User: What is the target?

Advisor: It is a DUF6894 domain-containing protein from Sphingomonas sp. Leaf357, possibly just one domain of it.

User: Where does this 90-residue minibinder sit on it? Here are the sequences.

Target: MPRYFFNIHNDTLTQDYEGREFASLDAAREYAISETRILAAESVRELGHLILDHRIDILTTGHERVATIRFGDVIKIKPHEIGRKS

Starting binder: MSKERFKRVARRLERLMRELGSEEGAKILRRLAENIDEFSAEELRRIIEELREEFEKHKGVAAEFGNLLLVYSKLQDVVNYIEERIKEMQ

Predicted structure:
């Protein structure tokens, strides 16, 4: 199975030197989306803000960046239904 | 990063480590947050080593919980602050 590496770009660069095996890039992206949502939720919980350009980069063993998942890519802000109807 | 923000990050990582079953990692982080100005450079280097060892012991649990990258990110923040402080002592 291919091995992918997940570098975290928030206020700090965190490099993933170990990596993790996935059946495909699509599987690695699904994992990264889930982890990105957790990091975004952490920012809201602990700091009260969300920086949409923070991201996780997915790299191959050859150090090629093959995907980028931004905080703004995994969060949807939906309008509240107008209270006049409720 | 300010000392106030560092203490918040260290306390947050303490909670994460305890949730992973690393009581030793949590105790180290509590002591670090409460006494950051009282450690020597050598003690701080030892703390970094101990924190990395505790992370390595529990990273499989963190991966299973789905928050491995969150824990990794917080550990990096703590290590960076400590390394910056060690440089200021030299």

Advisor: The site combines the target's helix face from Tyr31 to Leu47, strand residues Phe6, Ile8 and Ile56, and a loop stretch from Asn10 to Arg20. Acidic side chains surround a hydrophobic patch. The binder mainly uses helix 4, with help from helices 1 and 3. All structures and outcomes here come from computation, not measurement.

User: What does L13F do? The binder's Leu13, in helix 1, has no stable target contact.

Advisor: It is predicted to boost binding, and this variant becomes the parent sequence. Phe13 makes no stable contact either, so any benefit is probably indirect, perhaps through packing within the binder.

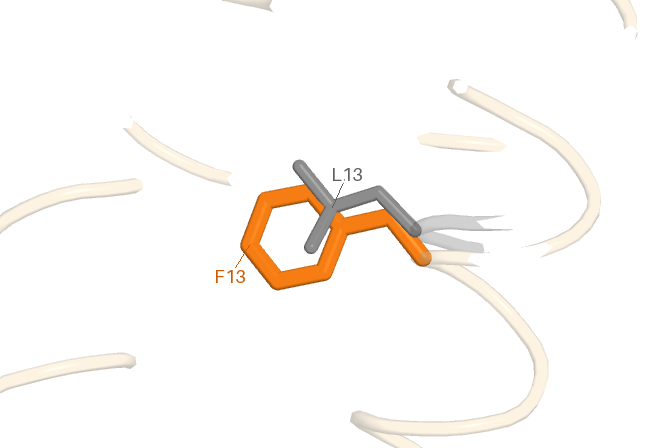
Close-up of L13F, with the old side chain gray and the new one orange; target residues, blue in these views, are too distant to be drawn here. Dashes in these pictures mark polar contacts in a single prediction; the text follows the consensus of the predictions, so the two can differ.

User: And R8F? Arg8, also in helix 1, only grazes the target's Glu46.

Advisor: Predicted affinity falls sharply, so Arg8 stays. Phe8 grazes the same residue, and the contacts don't explain the drop. Losing a positive charge near an acidic surface may contribute.

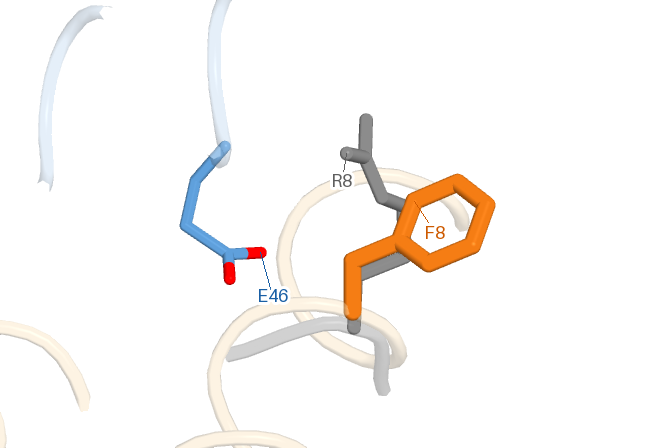
Close-up of R8F with the target's Glu46.

User: In helix 4, Tyr72 rests against the target's Thr14 and Asp16. What about Y72F?

Advisor: The mutation is predicted to be neutral and is not kept. Phe72 retains those contacts and also meets Gln15, suggesting that the hydroxyl adds little.

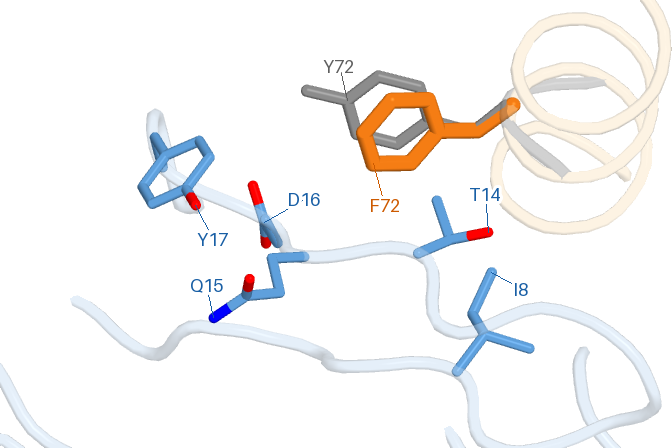
Close-up of Y72F with the target's Thr14, Gln15 and Asp16.

User: Arg12, in helix 1, lies against the target's Glu42, Arg45 and Glu46, forming salt bridges with the glutamates. How does R12Y fare?

Advisor: It is predicted to bind far worse and is dropped. Tyr12 touches the same residues but cannot form salt bridges. That loss apparently outweighs any relief from repulsion by Arg45.

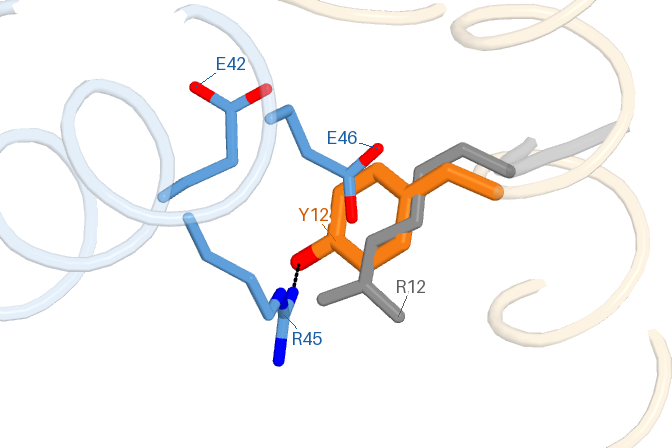
Close-up of R12Y with the target's Glu42, Arg45 and Glu46.

User: What happens with L69G? Leu69, in helix 4, nestles against the target's Phe6, Tyr31 and Glu35, with a backbone hydrogen bond to Glu35.

Advisor: The variant underperforms badly in silico, so leucine remains. Gly69 keeps the hydrogen bond but loses all the side-chain packing, probably leaving the hydrophobic patch unfilled.

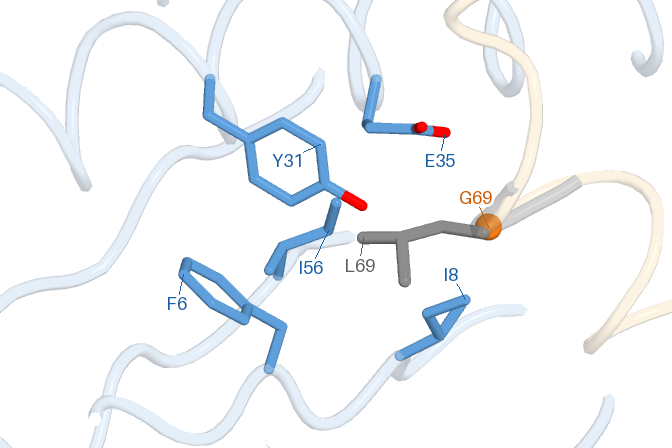
Close-up of L69G with the target's Phe6, Tyr31 and Glu35.

User: Asp77, further along helix 4, hydrogen-bonds to the target's Thr12. What does D77M do?

Advisor: Predicted affinity rises, and Met77 joins Phe13 in the parent sequence. It only brushes the target's Asn10, Asp11 and Thr12. Elsewhere, the binder's Arg5 and Lys74 gain salt bridges with Glu46, and Leu69 reaches Ile8, while Arg12 stops packing against Glu46. Removing a negative charge beside an acidic target may be worth more than the lost hydrogen bond.

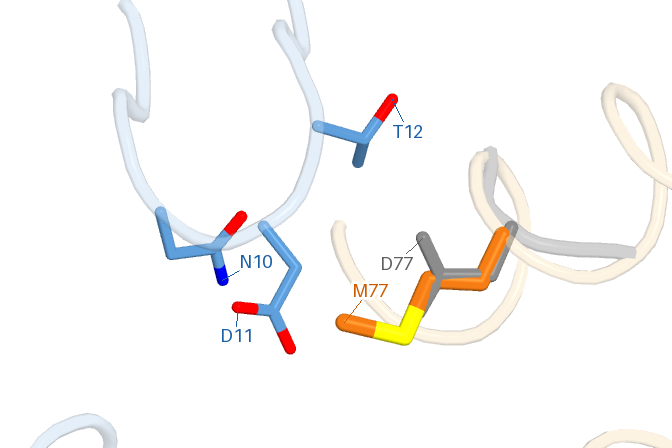
Close-up of D77M with the target's Asn10, Asp11 and Thr12.

User: Leu69 now contacts the target's Phe6, Ile8, Tyr31, Glu35 and Ile56. How about L69I?

Advisor: This is predicted to diminish binding greatly and is not adopted. Ile69 keeps those contacts and the backbone hydrogen bond, and adds Leu39, so lost contacts are not the explanation. Branching next to the backbone may fit the patch or the helix less well.

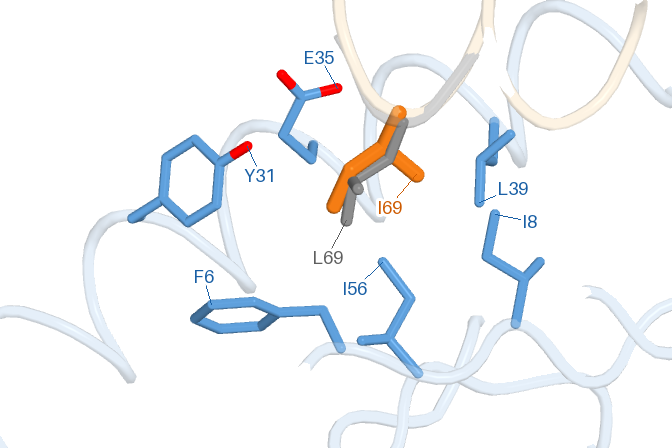
Close-up of L69I with the target's Phe6, Ile8, Tyr31, Glu35, Leu39 and Ile56.

User: Ser73, in helix 4, hydrogen-bonds to the target's Asn10. What is the effect of S73E?

Advisor: It is predicted to be deleterious, and serine stays. Glu73 keeps that bond, adds one to Thr12, and presses against Thr12 and Leu39. Among other changes, the binder's Leu69 loses Ile8, and Arg5 loses a salt bridge with Asp11. A larger, charged group probably sits poorly in this spot.

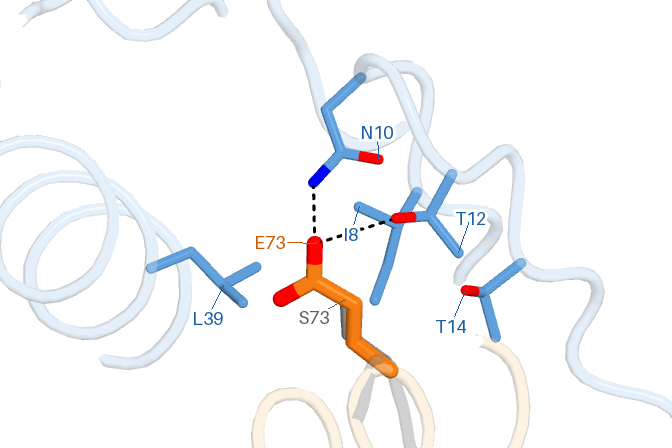
Close-up of S73E with the target's Asn10, Thr12 and Leu39.

User: And Q76E? Gln76, on the same helix, lies against the target's Thr12 and Thr14.

Advisor: The variant is predicted to bind worse and is set aside. Glu76 touches only Thr14. Its shape is nearly unchanged, so the likely cost is negative charge near an already acidic loop.

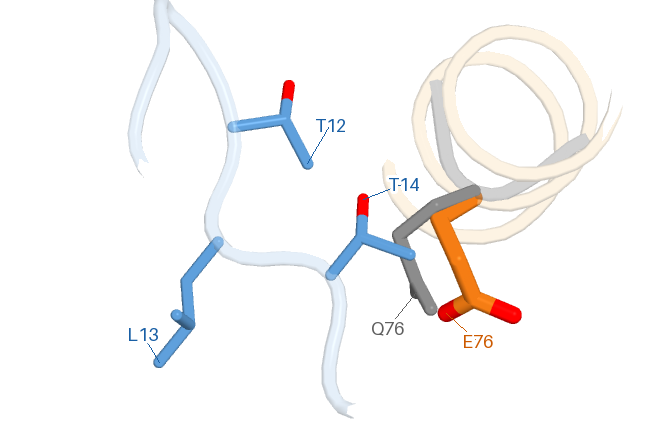
Close-up of Q76E with the target's Thr12 and Thr14.

User: Gly66, in the loop before helix 4, lightly touches the target's Glu35 and Ile38. What does G66A do?

Advisor: Predicted affinity drops steeply, so glycine is retained. Ala66 makes the same light contacts, while the binder's Arg5 loses its salt bridge with Glu46. The loop may need a backbone conformation that glycine adopts more easily, or lack room for a methyl group.

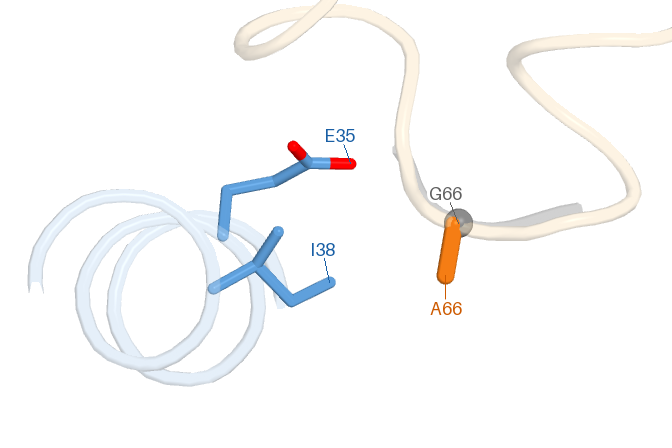
Close-up of G66A with the target's Glu35 and Ile38.

User: What about R12Y in the current parent sequence, where Arg12 contacts the target's Glu42 and Arg45 and forms a salt bridge with Glu42?

Advisor: Again it is predicted to bind far worse and is discarded. Tyr12 lies against Glu42 and Glu46 without a salt bridge. The binder's Asn67 gains contact with Ile38, but Arg5 and Lys74 lose their bridges to Glu46. Charge pairing seems important in both backgrounds.

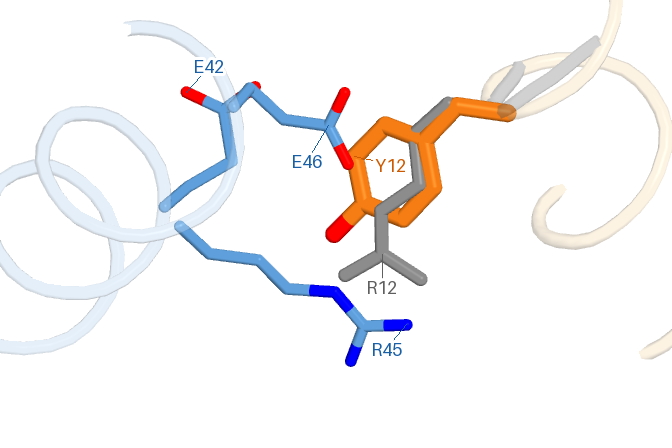
Close-up of R12Y with the target's Glu42, Arg45 and Glu46.

User: Tyr72 now lies along the target's Thr14, Gln15 and Asp16, hydrogen-bonding to the Gln15 backbone. How does Y72K fare?

Advisor: It outperforms the parent sequence in silico and is carried forward with Phe13 and Met77. Lys72 trades the ring's contacts for a salt bridge with Asp16. This exposed loop apparently rewards a complementary charge more than either aromatic ring.

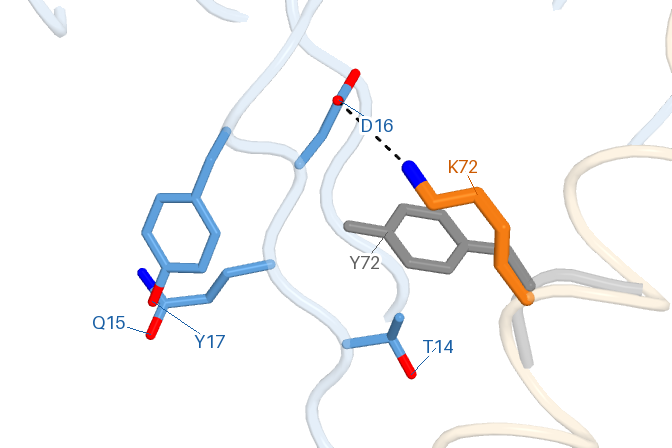
Close-up of Y72K with the target's Thr14, Gln15 and Asp16.

User: And R12K? Arg12 still touches the target's Arg45 and pairs with Glu42.

Advisor: The mutation is predicted to diminish binding, so arginine stays. Lys12 keeps the salt bridge and remains near Arg45's positive charge, but no longer packs against that residue. Since tyrosine fares worse still, the position probably benefits from both positive charge and arginine's broad, flat tip.

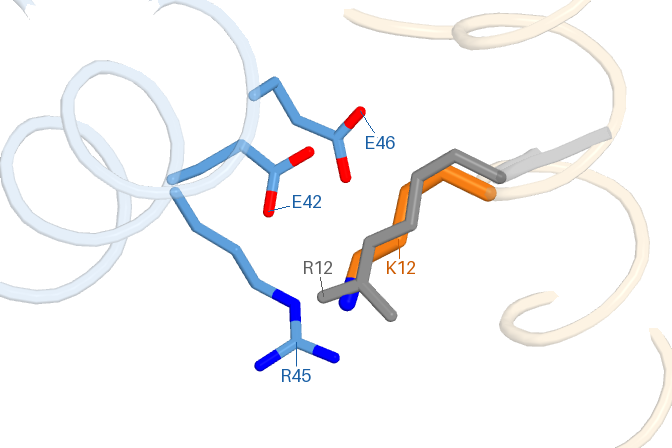
Close-up of R12K with the target's Glu42 and Arg45.

User: Lys59, in helix 3, forms a salt bridge with the target's Glu18. What does K59R change?

Advisor: Predicted affinity is essentially unchanged, and lysine is kept. Arg59 rests against Glu18 without the salt bridge, suggesting that the exact pairing matters little.

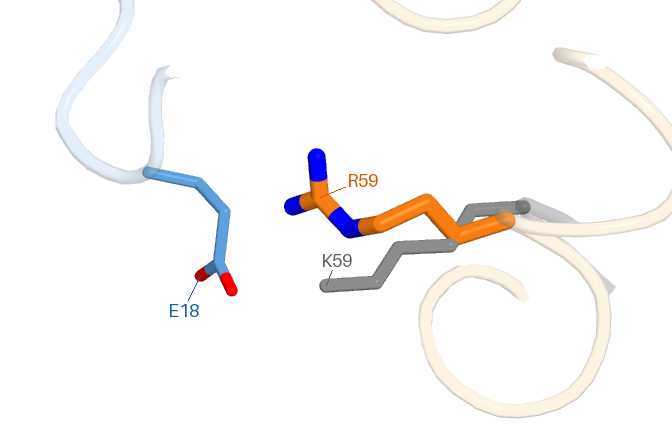
Close-up of K59R with the target's Glu18.

User: What about S73F, replacing the serine that hydrogen-bonds to the target's Asn10?

Advisor: It is predicted to be strongly deleterious and is not kept. Phe73 loses that bond and meets the target's Leu39, Glu42, Ser43 and Phe71, and the binder shifts position. Helix 1 gains contacts with Glu46 and Leu47, but the binder's Arg12 loses Glu42 and Arg5 loses Asp11. Together with the glutamate result, this suggests there is room only for a small side chain.

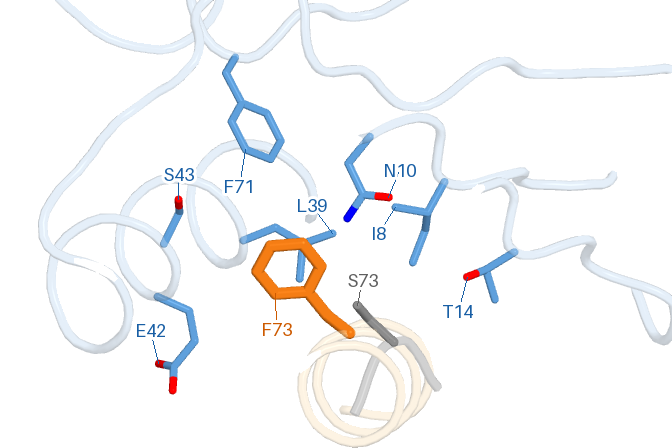
Close-up of S73F with the target's Asn10, Leu39, Glu42, Ser43 and Phe71.

User: Asn80, in helix 4, just reaches the target's Thr12. How does N80D do?

Advisor: It performs about the same in silico, so the parent sequence stands. Asp80 gains a hydrogen bond to Thr12, whose benefit may be offset by the added negative charge.

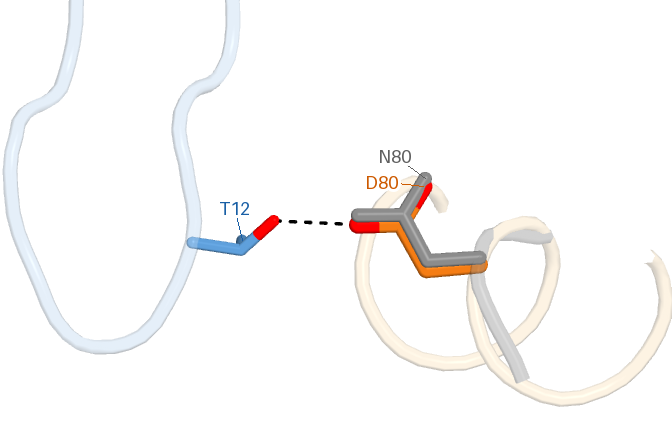
Close-up of N80D with the target's Thr12.

User: Which design is best overall?

Advisor: L13F+Y72K+D77M, which is predicted to bind far better than the starting design and has a confidently modelled interface.

Final binder: MSKERFKRVARRFERLMRELGSEEGAKILRRLAENIDEFSAEELRRIIEELREEFEKHKGVAAEFGNLLLVKSKLQMVVNYIEERIKEMQ

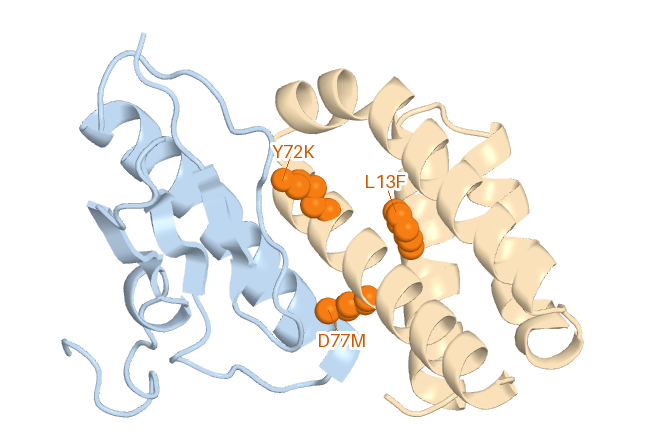
The whole final complex, with the target pale blue, the binder pale orange, and the side chains changed by L13F+Y72K+D77M as orange spheres.

User: What does this target want from a binder?

Advisor: The predictions favor a closely fitted helix 4 flanked by positive charges. At its center, the binder's Leu69 fits against the target's Phe6, Ile8 and Ile56, and the backbone at Leu68 and Leu69 hydrogen-bonds to Glu35. Position 66 prefers glycine, position 73 a small serine facing Asn10, and position 76 an uncharged glutamine beside Thr12 and Thr14. Leu70 covers the target's Ile38 and Leu39, though no variant tests it.

Around that center, the predictions favor the binder's Arg12 pairing with Glu42 and Lys72 with Asp16. Lys74 and Arg5, both untested, add salt bridges to Glu42 and Asp11, while position 59 accepts lysine or arginine. Arg8, Phe13 and Met77 are favored despite little or no direct contact.

The changes to avoid are aromatic replacements for Arg8 or Arg12, shrinking or reshaping Leu69, enlarging Gly66 or Ser73, and acidic residues at 73, 76 or 77, although one is tolerated at 80. Extra contacts alone do not reliably improve predicted binding.